# Reshaping a nanobody against a HEPN domain protein

Our target is a HEPN domain-containing protein from Bacteroidales.

Target sequence: MFKLKDNTLDLFQEGAKYLATLSKTLERKSRFDNDLLYSIAAMCCEKLFVALLSHYDEIAEHHMPVALYKQAAEVESDLTPEMQDTCRLINRFESICSLDGFGYKTPNDDELRRIILGLQDIHALVKSRVMDNG

Starting nanobody, numbered sequentially along the chain: QVQLQESGGGSVQAGGSLRLSCVASGSTSNLHIMDWYRQAPGKQRELVAGILSDGIAAYGDFVKGRFTISRDNAKNTVYLQMDSLKPEDTAVYYCAAEVLTPGFTLRTYWGHGTQVTVSS

Co-folded model of the target and the binder:
């Protein structure tokens, strides 16, 4: 029988792996270009919020970071406006089919740094729920 | 402790192909990234390719589509298919693995290397 708590820890651990890869880029140049680092950051964000929601026995209803934040804020009172700003920044670079010809956007180094630092804050909150309540 | 064993190196003429393998053993439950690096005599070690457990891969600029990294998570094995080899690819090729620590940082383990020699 699959336990809900085990799934929550697995989701958190997946997010933590992505974050560790991202965090190294704060110290030295990454092997991954900014497009790949963005993809890793988006997966990190999704895994952390899905783990947080799973901790509260909620099933994630969305993939987009801002929508995940809003769903989580209904059950998690310690989410901060800075964490919301991180989600908005990640959302800004989501690939969409361009009707206006805007095309693909890739975050620059400063934007990636801000995303990574924000994900570290989100990680710390989620860790405190998933591991410290365990 | 993670131990890495490379294989598949050797000598080949320019234009030829080689396939490198690297098997990770030991405490592999938190393997995250597996990489290939190379070092030619008198040069700094440089990234050839890296691959995450979910298959996201990155390549050094000099690869230019000639090499392909892949992995088999069930076997804890990473592969490097090297096509259209040039004499400039002559180097010792090292496997590396990055593992998530309990402190949520990555620790890197290195293999002993395998020689690739490409003759004109």
């Amino acid at each position: 029988m699959f336990k809900l708590k085990d799934n929550t820890l697995d989701l958190f651990q997946e997010g933590a792996k992505y974050l560790a890869t991202l965090s190294k880029t704060l110290e030295r140049k990454s092997r991954f270009d900014n497009d790949l680092l963005y993809s890793i950051a988006a997966m990190c964000c999704e895994k952390l919020f899905v783990a947080l929601l799973s901790h509260y026995d909620e099933i994630a209803e969305h993939h987009m970071p801002v929508a995940l934040y809003k769903q989580a804020a209904e059950v998690e009172s310690d989410l901060t406006p800075e964490m919301q700003d991180t989600c908005r920044l990640i959302n800004r670079f989501e690939s969409i089919c361009s009707l206006d010809g805007f095309g693909y956007k890739t975050p620059n180094d400063d934007e990636l740094r801000r995303i990574i630092l924000g994900l570290q804050d989100i990680h710390a909150l989620v860790k405190s729920r998933v591991m410290d309540n365990g | 402790q993670v131990q890495l064993q490379e294989s598949g190196g050797g000598s080949v003429q320019a234009g030829g192909s080689l396939r490198l393998s690297c098997v990770a053993s030991g405490s592999t439950s938190n393997l995250h990234i597996m990489d290939w690096y190379r070092q030619a005599p008198g040069k700094q070690r440089e990234l050839v390719a890296g691959i995450l457990s979910d298959g996201i891969a990155a390549y050094g600029d000099f690869v230019k589509g000639r090499f392909t990294i892949s992995r088999d998570n069930a076997k804890n094995t990473v592969y490097l298919q090297m096509d259209s080899l040039k004499p400039e690819d002559t180097a010792v090729y090292y496997c590396a693995a990055e593992v998530l620590t309990p402190g949520f940082t990555l620790r890197t383990y290195w293999g002993h290397g395998t020689q690739v020699t490409v003759s004109s």

Every structure and outcome we discuss is computed rather than measured.

## Design 1: A57N and E98T

The bottom line on A57N with E98T is much poorer predicted binding. In the starting binder, E98 in CDR3 forms salt bridges with the target's K24 and R31, while A57 in CDR2 only grazes target F32 and L36. The variant cannot be placed reliably. Losing the negative charge is a plausible cause, but we cannot separate the two replacements. The starting sequence remains our baseline.

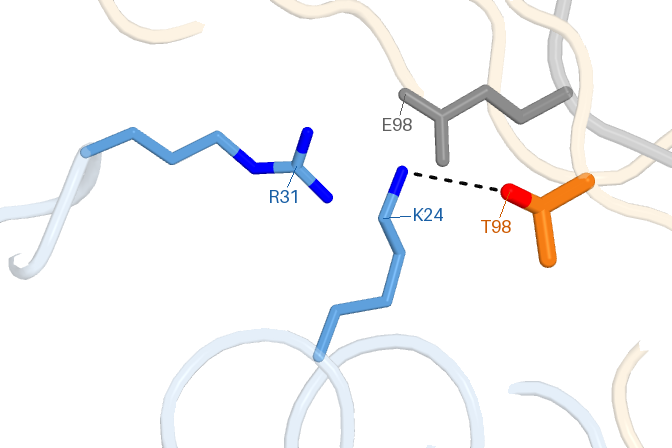
E98T beside target K24 and R31, with the old side chain gray, the new one orange and the target's residues blue. Each close-up shows one of several predicted models, with close polar atoms joined by dashes; the text follows the consensus of the predictions, so the two can differ.

## Design 2: L52I and T108R

Relative to the baseline, L52I with T108R makes the predicted interaction stronger. In CDR2, isoleucine rests against target Y18, F32 and I40, just as leucine does. In CDR3, a threonine that brushes target K24 becomes an arginine near K24 and R31, where we would expect repulsion. Elsewhere, binder N30 gains contact with target K17, and binder D54 loses its hydrogen bond to target Y18. These contacts do not readily explain the gain. We carry both replacements forward.

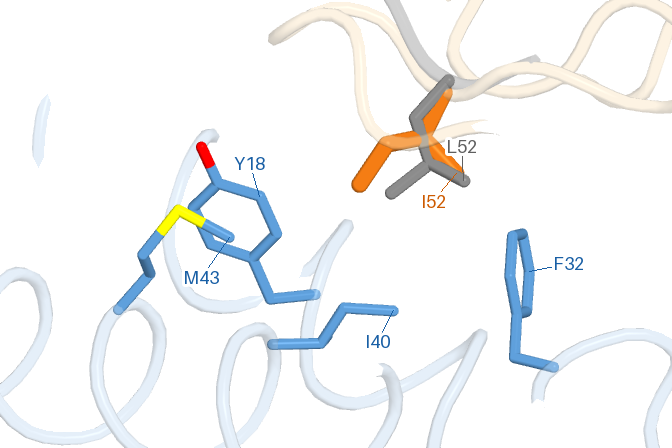
L52I with target Y18, F32, I40 and M43.

## Design 3: I33V

When you put I33V into the binder, predicted affinity roughly holds. The smaller CDR1 side chain still meets target R31 but no longer reaches T21. Meanwhile, binder D35 and D54 settle against target R31 and Y18 respectively, which may compensate. We keep I33.

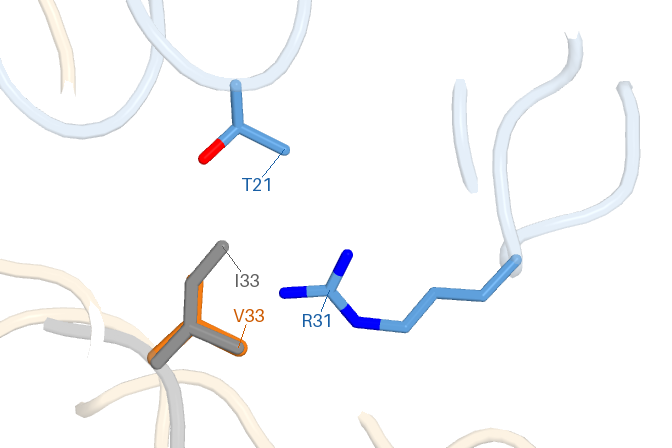
I33V beside target T21 and R31.

## Design 4: D35W

D35W probably impairs binding, and the predicted loss is large. The binder's D35, in CDR1, forms a salt bridge with target R31. Tryptophan removes that charge and adds a bulky ring, either of which could explain why no dependable complex emerges. The aspartate stays.

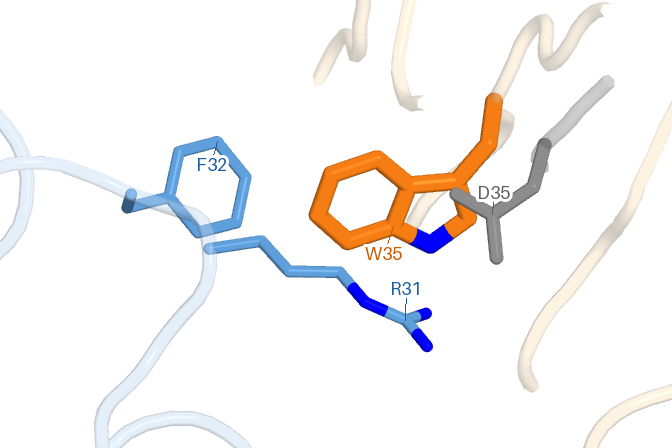
D35W beside target R31 and F32.

## Design 5: I33Q and G50S

When I33Q and G50S are introduced into the baseline, modelled binding holds about steady. Position 33 trades packing against target T21 and R31 for a hydrogen bond to K24. In CDR2, serine lies against target F32, where glycine only skims R31. However, binder D35 and E98 lose their salt bridges to R31, and binder I56 loses target M43. Gains and losses seem to cancel, and we adopt neither replacement.

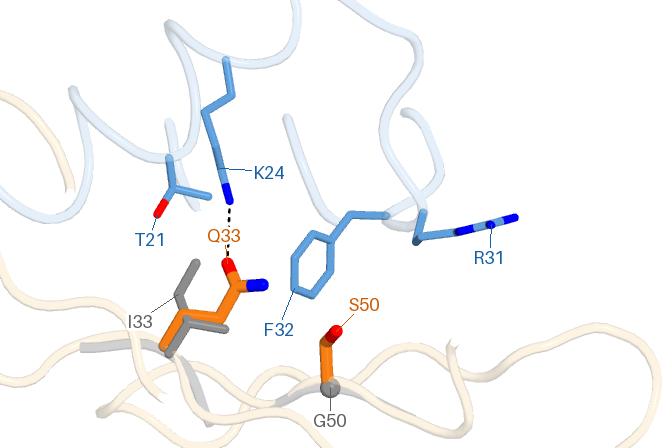
I33Q and G50S with target T21, K24, R31 and F32.

## Design 6: D35Y and A58S

The bottom line on D35Y with A58S is far poorer computed binding. Tyrosine removes the charge that pairs with target R31, and serine adds polarity where the CDR2 alanine sits against target F32. We get no trustworthy arrangement to inspect. The resemblance to D35W points toward position 35, although A58S may contribute. Both are dropped.

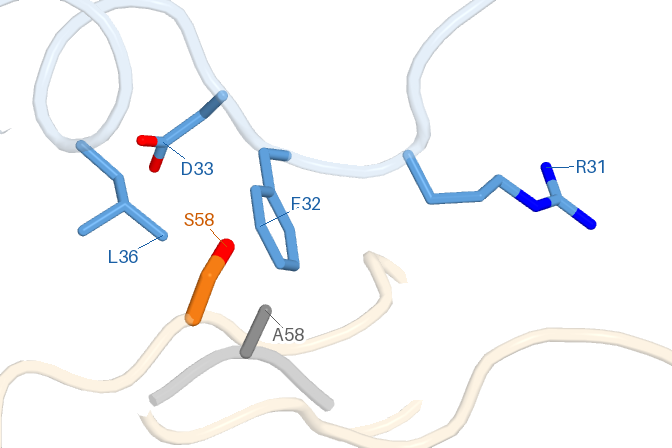
A58S with target R31, F32, D33 and L36.

## Design 7: R108P

Relative to the baseline, R108P makes the predicted interaction weaker. You might expect that removing a positive charge near target K24 and R31 would help. Yet proline makes no lasting target contact, and binder N30 comes away from target K17. Perhaps proline's constrained backbone suits this end of CDR3 poorly. We retain R108.

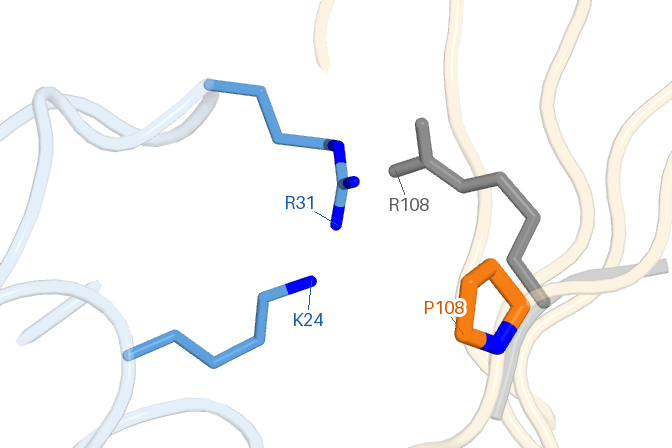
R108P near target K24 and R31.

## Design 8: H32Q

When you put H32Q into the binder, predicted affinity rises. The CDR1 histidine lies against target K17 and Y18 and hydrogen-bonds to T21. Glutamine keeps K17 and that hydrogen bond but gives up Y18, and binder N30 also loses its packing with K17. A flexible amide may fit this polar spot more comfortably, though the contacts alone do not show why. Q32 joins the baseline.

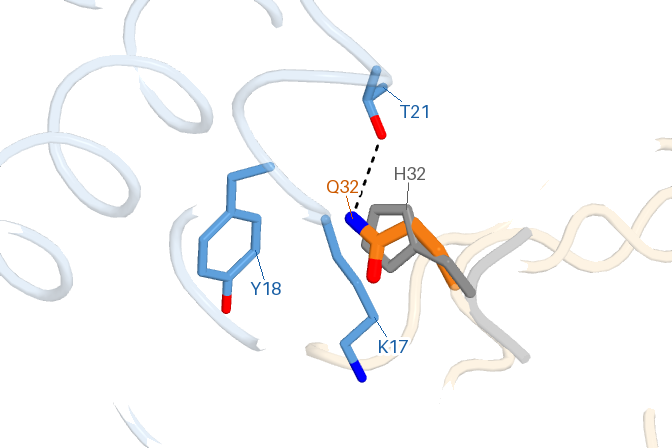
H32Q with target K17, Y18 and T21.

## Design 9: F104W

F104W is predicted to impair binding. This CDR3 phenylalanine nestles among target F12, A16, H123, K127 and M131. Tryptophan keeps those neighbours except M131, so its larger ring finds no new partner and may fit less neatly. We stay with phenylalanine.

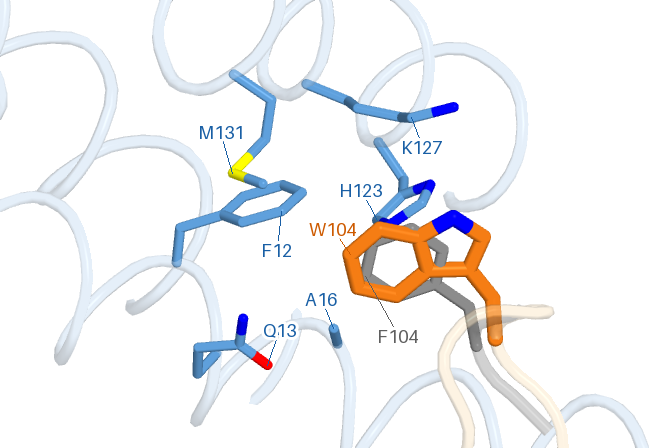
F104W among target F12, A16, H123, K127 and M131.

## Design 10: L100E

When L100E is introduced into the baseline, computed binding declines sharply. The CDR3 leucine covers target A16 and K17, and with glutamate the binder finds no convincing placement. A nearby lysine might seem to invite an acid, but lysine also has a long hydrocarbon stem, and that may be what leucine uses. We keep L100.

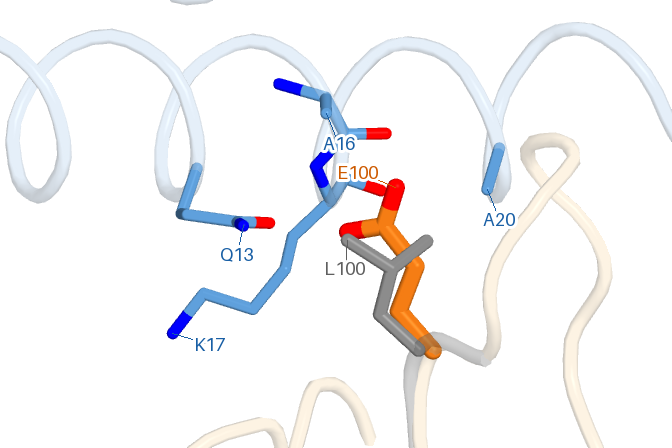
L100E laid onto the earlier design's pose, with target Q13, A16, K17 and A20.

## Design 11: N30L and L100Y

The bottom line on N30L with L100Y is much poorer predicted binding. In CDR1, position 30 stays peripheral, brushing target Q13 and K17 before and only K17 afterward. Tyrosine keeps leucine's contacts with target A16 and K17 and adds A20, but binder I52 loses target Y18 and binder F104 loses target F12. The ring may be nudging the binder out of place, though N30L could share the blame. Neither goes forward.

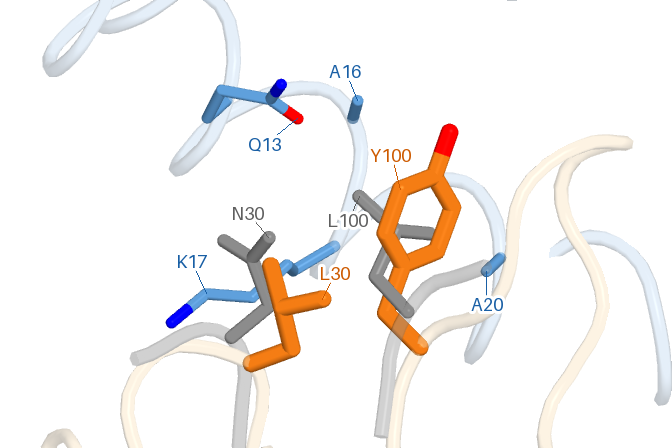
L100Y and N30L with target Q13, A16, K17 and A20.

## Design 12: L106F

Relative to the baseline, L106F makes the modelled interaction far weaker. This CDR3 leucine sits against the small side chain of target A20, on a helix. Phenylalanine is also hydrophobic, yet it leaves the binding geometry uncertain. A flat, rigid ring may be unable to settle into the same space. Leucine stays.

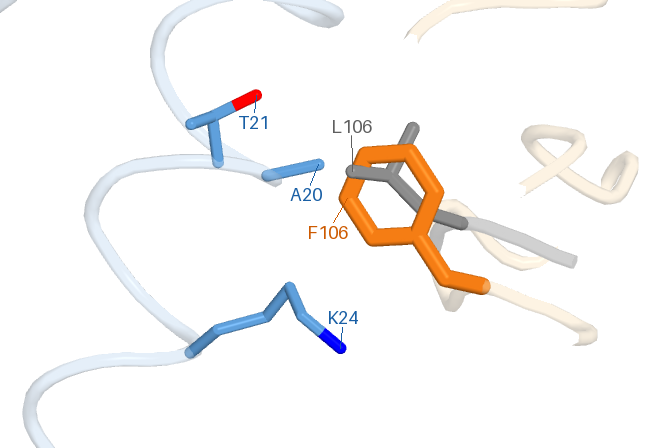
L106F beside target A20, T21 and K24.

## Design 13: L100F

When you put L100F into the binder, predicted affinity falls steeply. Leucine's fit against target A16 and K17 gives way to a complex too uncertain to interpret. Taken with glutamate and the design containing tyrosine, this suggests that the site needs leucine's shape as well as its nonpolar character. The baseline is unchanged.

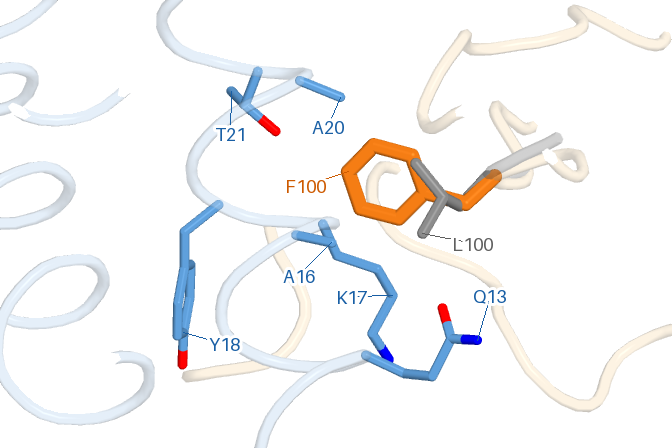
L100F laid onto the earlier design's pose, near target A16, K17 and A20.

## Design 14: F104I

F104I is expected to impair binding. Isoleucine keeps target H123 and picks up L19 and A20, but loses phenylalanine's packing with F12, A16, K127 and M131. With both a larger and a smaller side chain faring worse, a phenyl ring seems well matched to this patch. We keep F104.

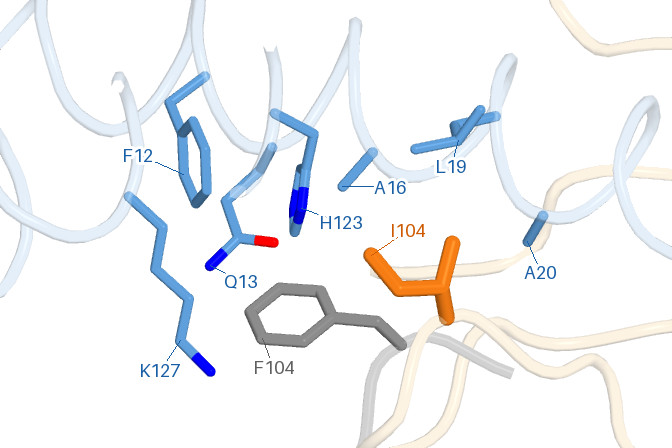
F104I among target F12, A16, L19, A20, H123 and K127.

## Design 15: G55F

When G55F is introduced into the baseline, predicted binding improves. The CDR2 glycine has no consistent target contact, whereas phenylalanine reaches target M43. Binder I33, I56 and L106 also gain packing with target F32, I40 and T21 respectively, while binder I52 loses Y18 and binder D54 loses M43. An aromatic ring is plausibly a better neighbour for methionine than a charged aspartate is. F55 joins the baseline.

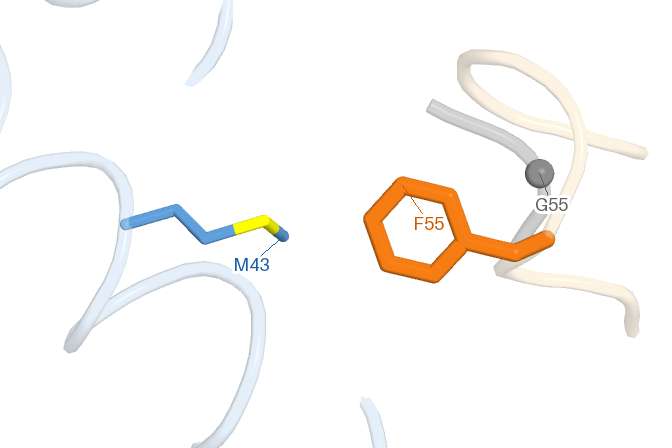
G55F beside target M43.

## Design 16: S29K

The bottom line on S29K is essentially unchanged predicted binding. The CDR1 serine only grazes target K17, while lysine forms a salt bridge with target D10. At the edge of an interface, water competes for such charges, which may explain the lack of benefit. We keep serine.

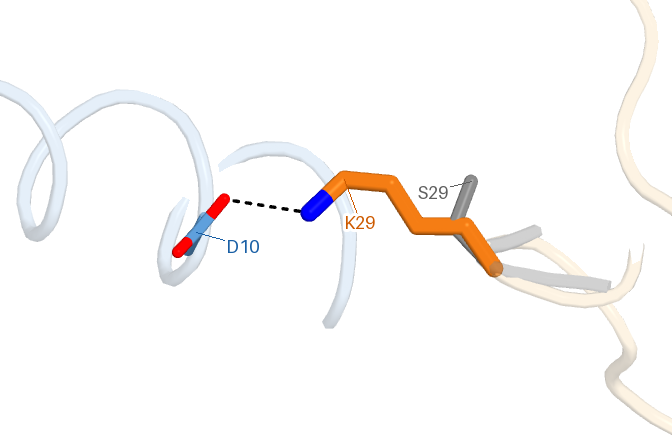
S29K beside target D10.

## Design 17: L106V

Relative to the baseline, L106V makes the predicted interaction much weaker. Leucine now lies across target A20, T21 and K24, and the valine variant yields no reliable complex. Valine may be too short to span that surface. Together with L106F, this suggests a narrow tolerance for size and shape, and L106 remains.

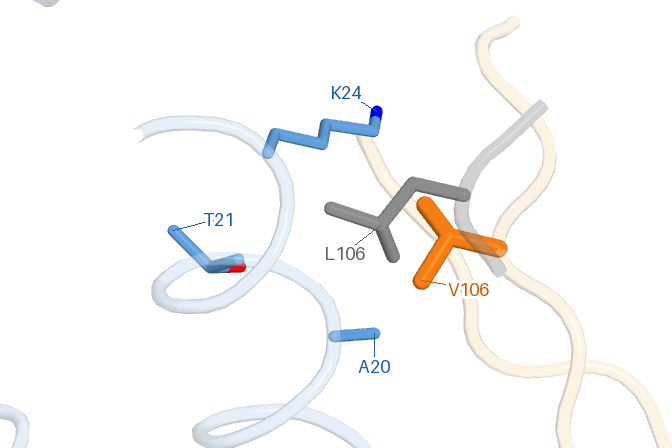
L106V beside target A20, T21 and K24.

## The best design

The best design is design 15, which carries H32Q, L52I, G55F and T108R. It is predicted to bind far better than the starting nanobody, and its interface is modelled with confidence.

Final sequence: QVQLQESGGGSVQAGGSLRLSCVASGSTSNLQIMDWYRQAPGKQRELVAGIISDFIAAYGDFVKGRFTISRDNAKNTVYLQMDSLKPEDTAVYYCAAEVLTPGFTLRRYWGHGTQVTVSS

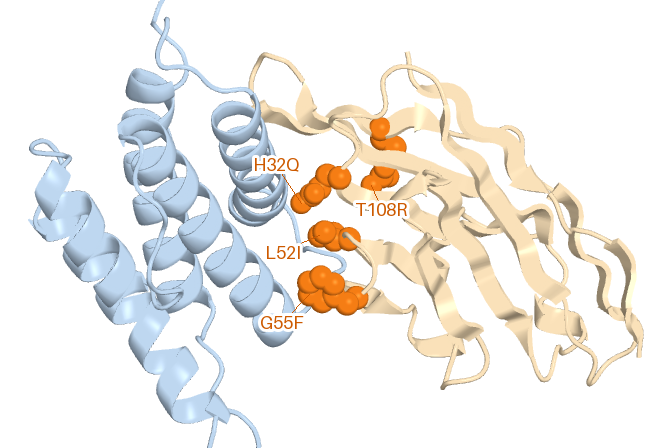
The whole final complex, with the target pale blue, the binder pale orange and the side chains that differ from the start as orange spheres.

## What this target wants

So what do the predictions favor? Opposite the target's K24 and R31, they favor acids: binder D35 pairs with R31, and E98 with both. Binder I33 and framework L47 also lie against R31, with position 33 tolerating some variation.

Along the target helix from A16 to K24, they favor leucines at binder positions 100 and 106, and glutamine over histidine at 32, hydrogen-bonding to target T21 and the K17 backbone. At binder position 104, they prefer phenylalanine, between target F12, A16, H123 and K127.

Over target F32, L36, I40 and M43, they favor a hydrophobic CDR2 face made of I52, F55, I56 and A58. Remember that I52 arrives together with R108, so neither earns separate credit.

Finally, the predictions argue against aromatics at binder positions 35, 100 and 106, an acid at 100, valine at 106, resizing F104 and proline at 108. They also caution us against trusting a new contact for its own sake, since a peripheral salt bridge may add nothing and extra packing in one place can come with losses in another.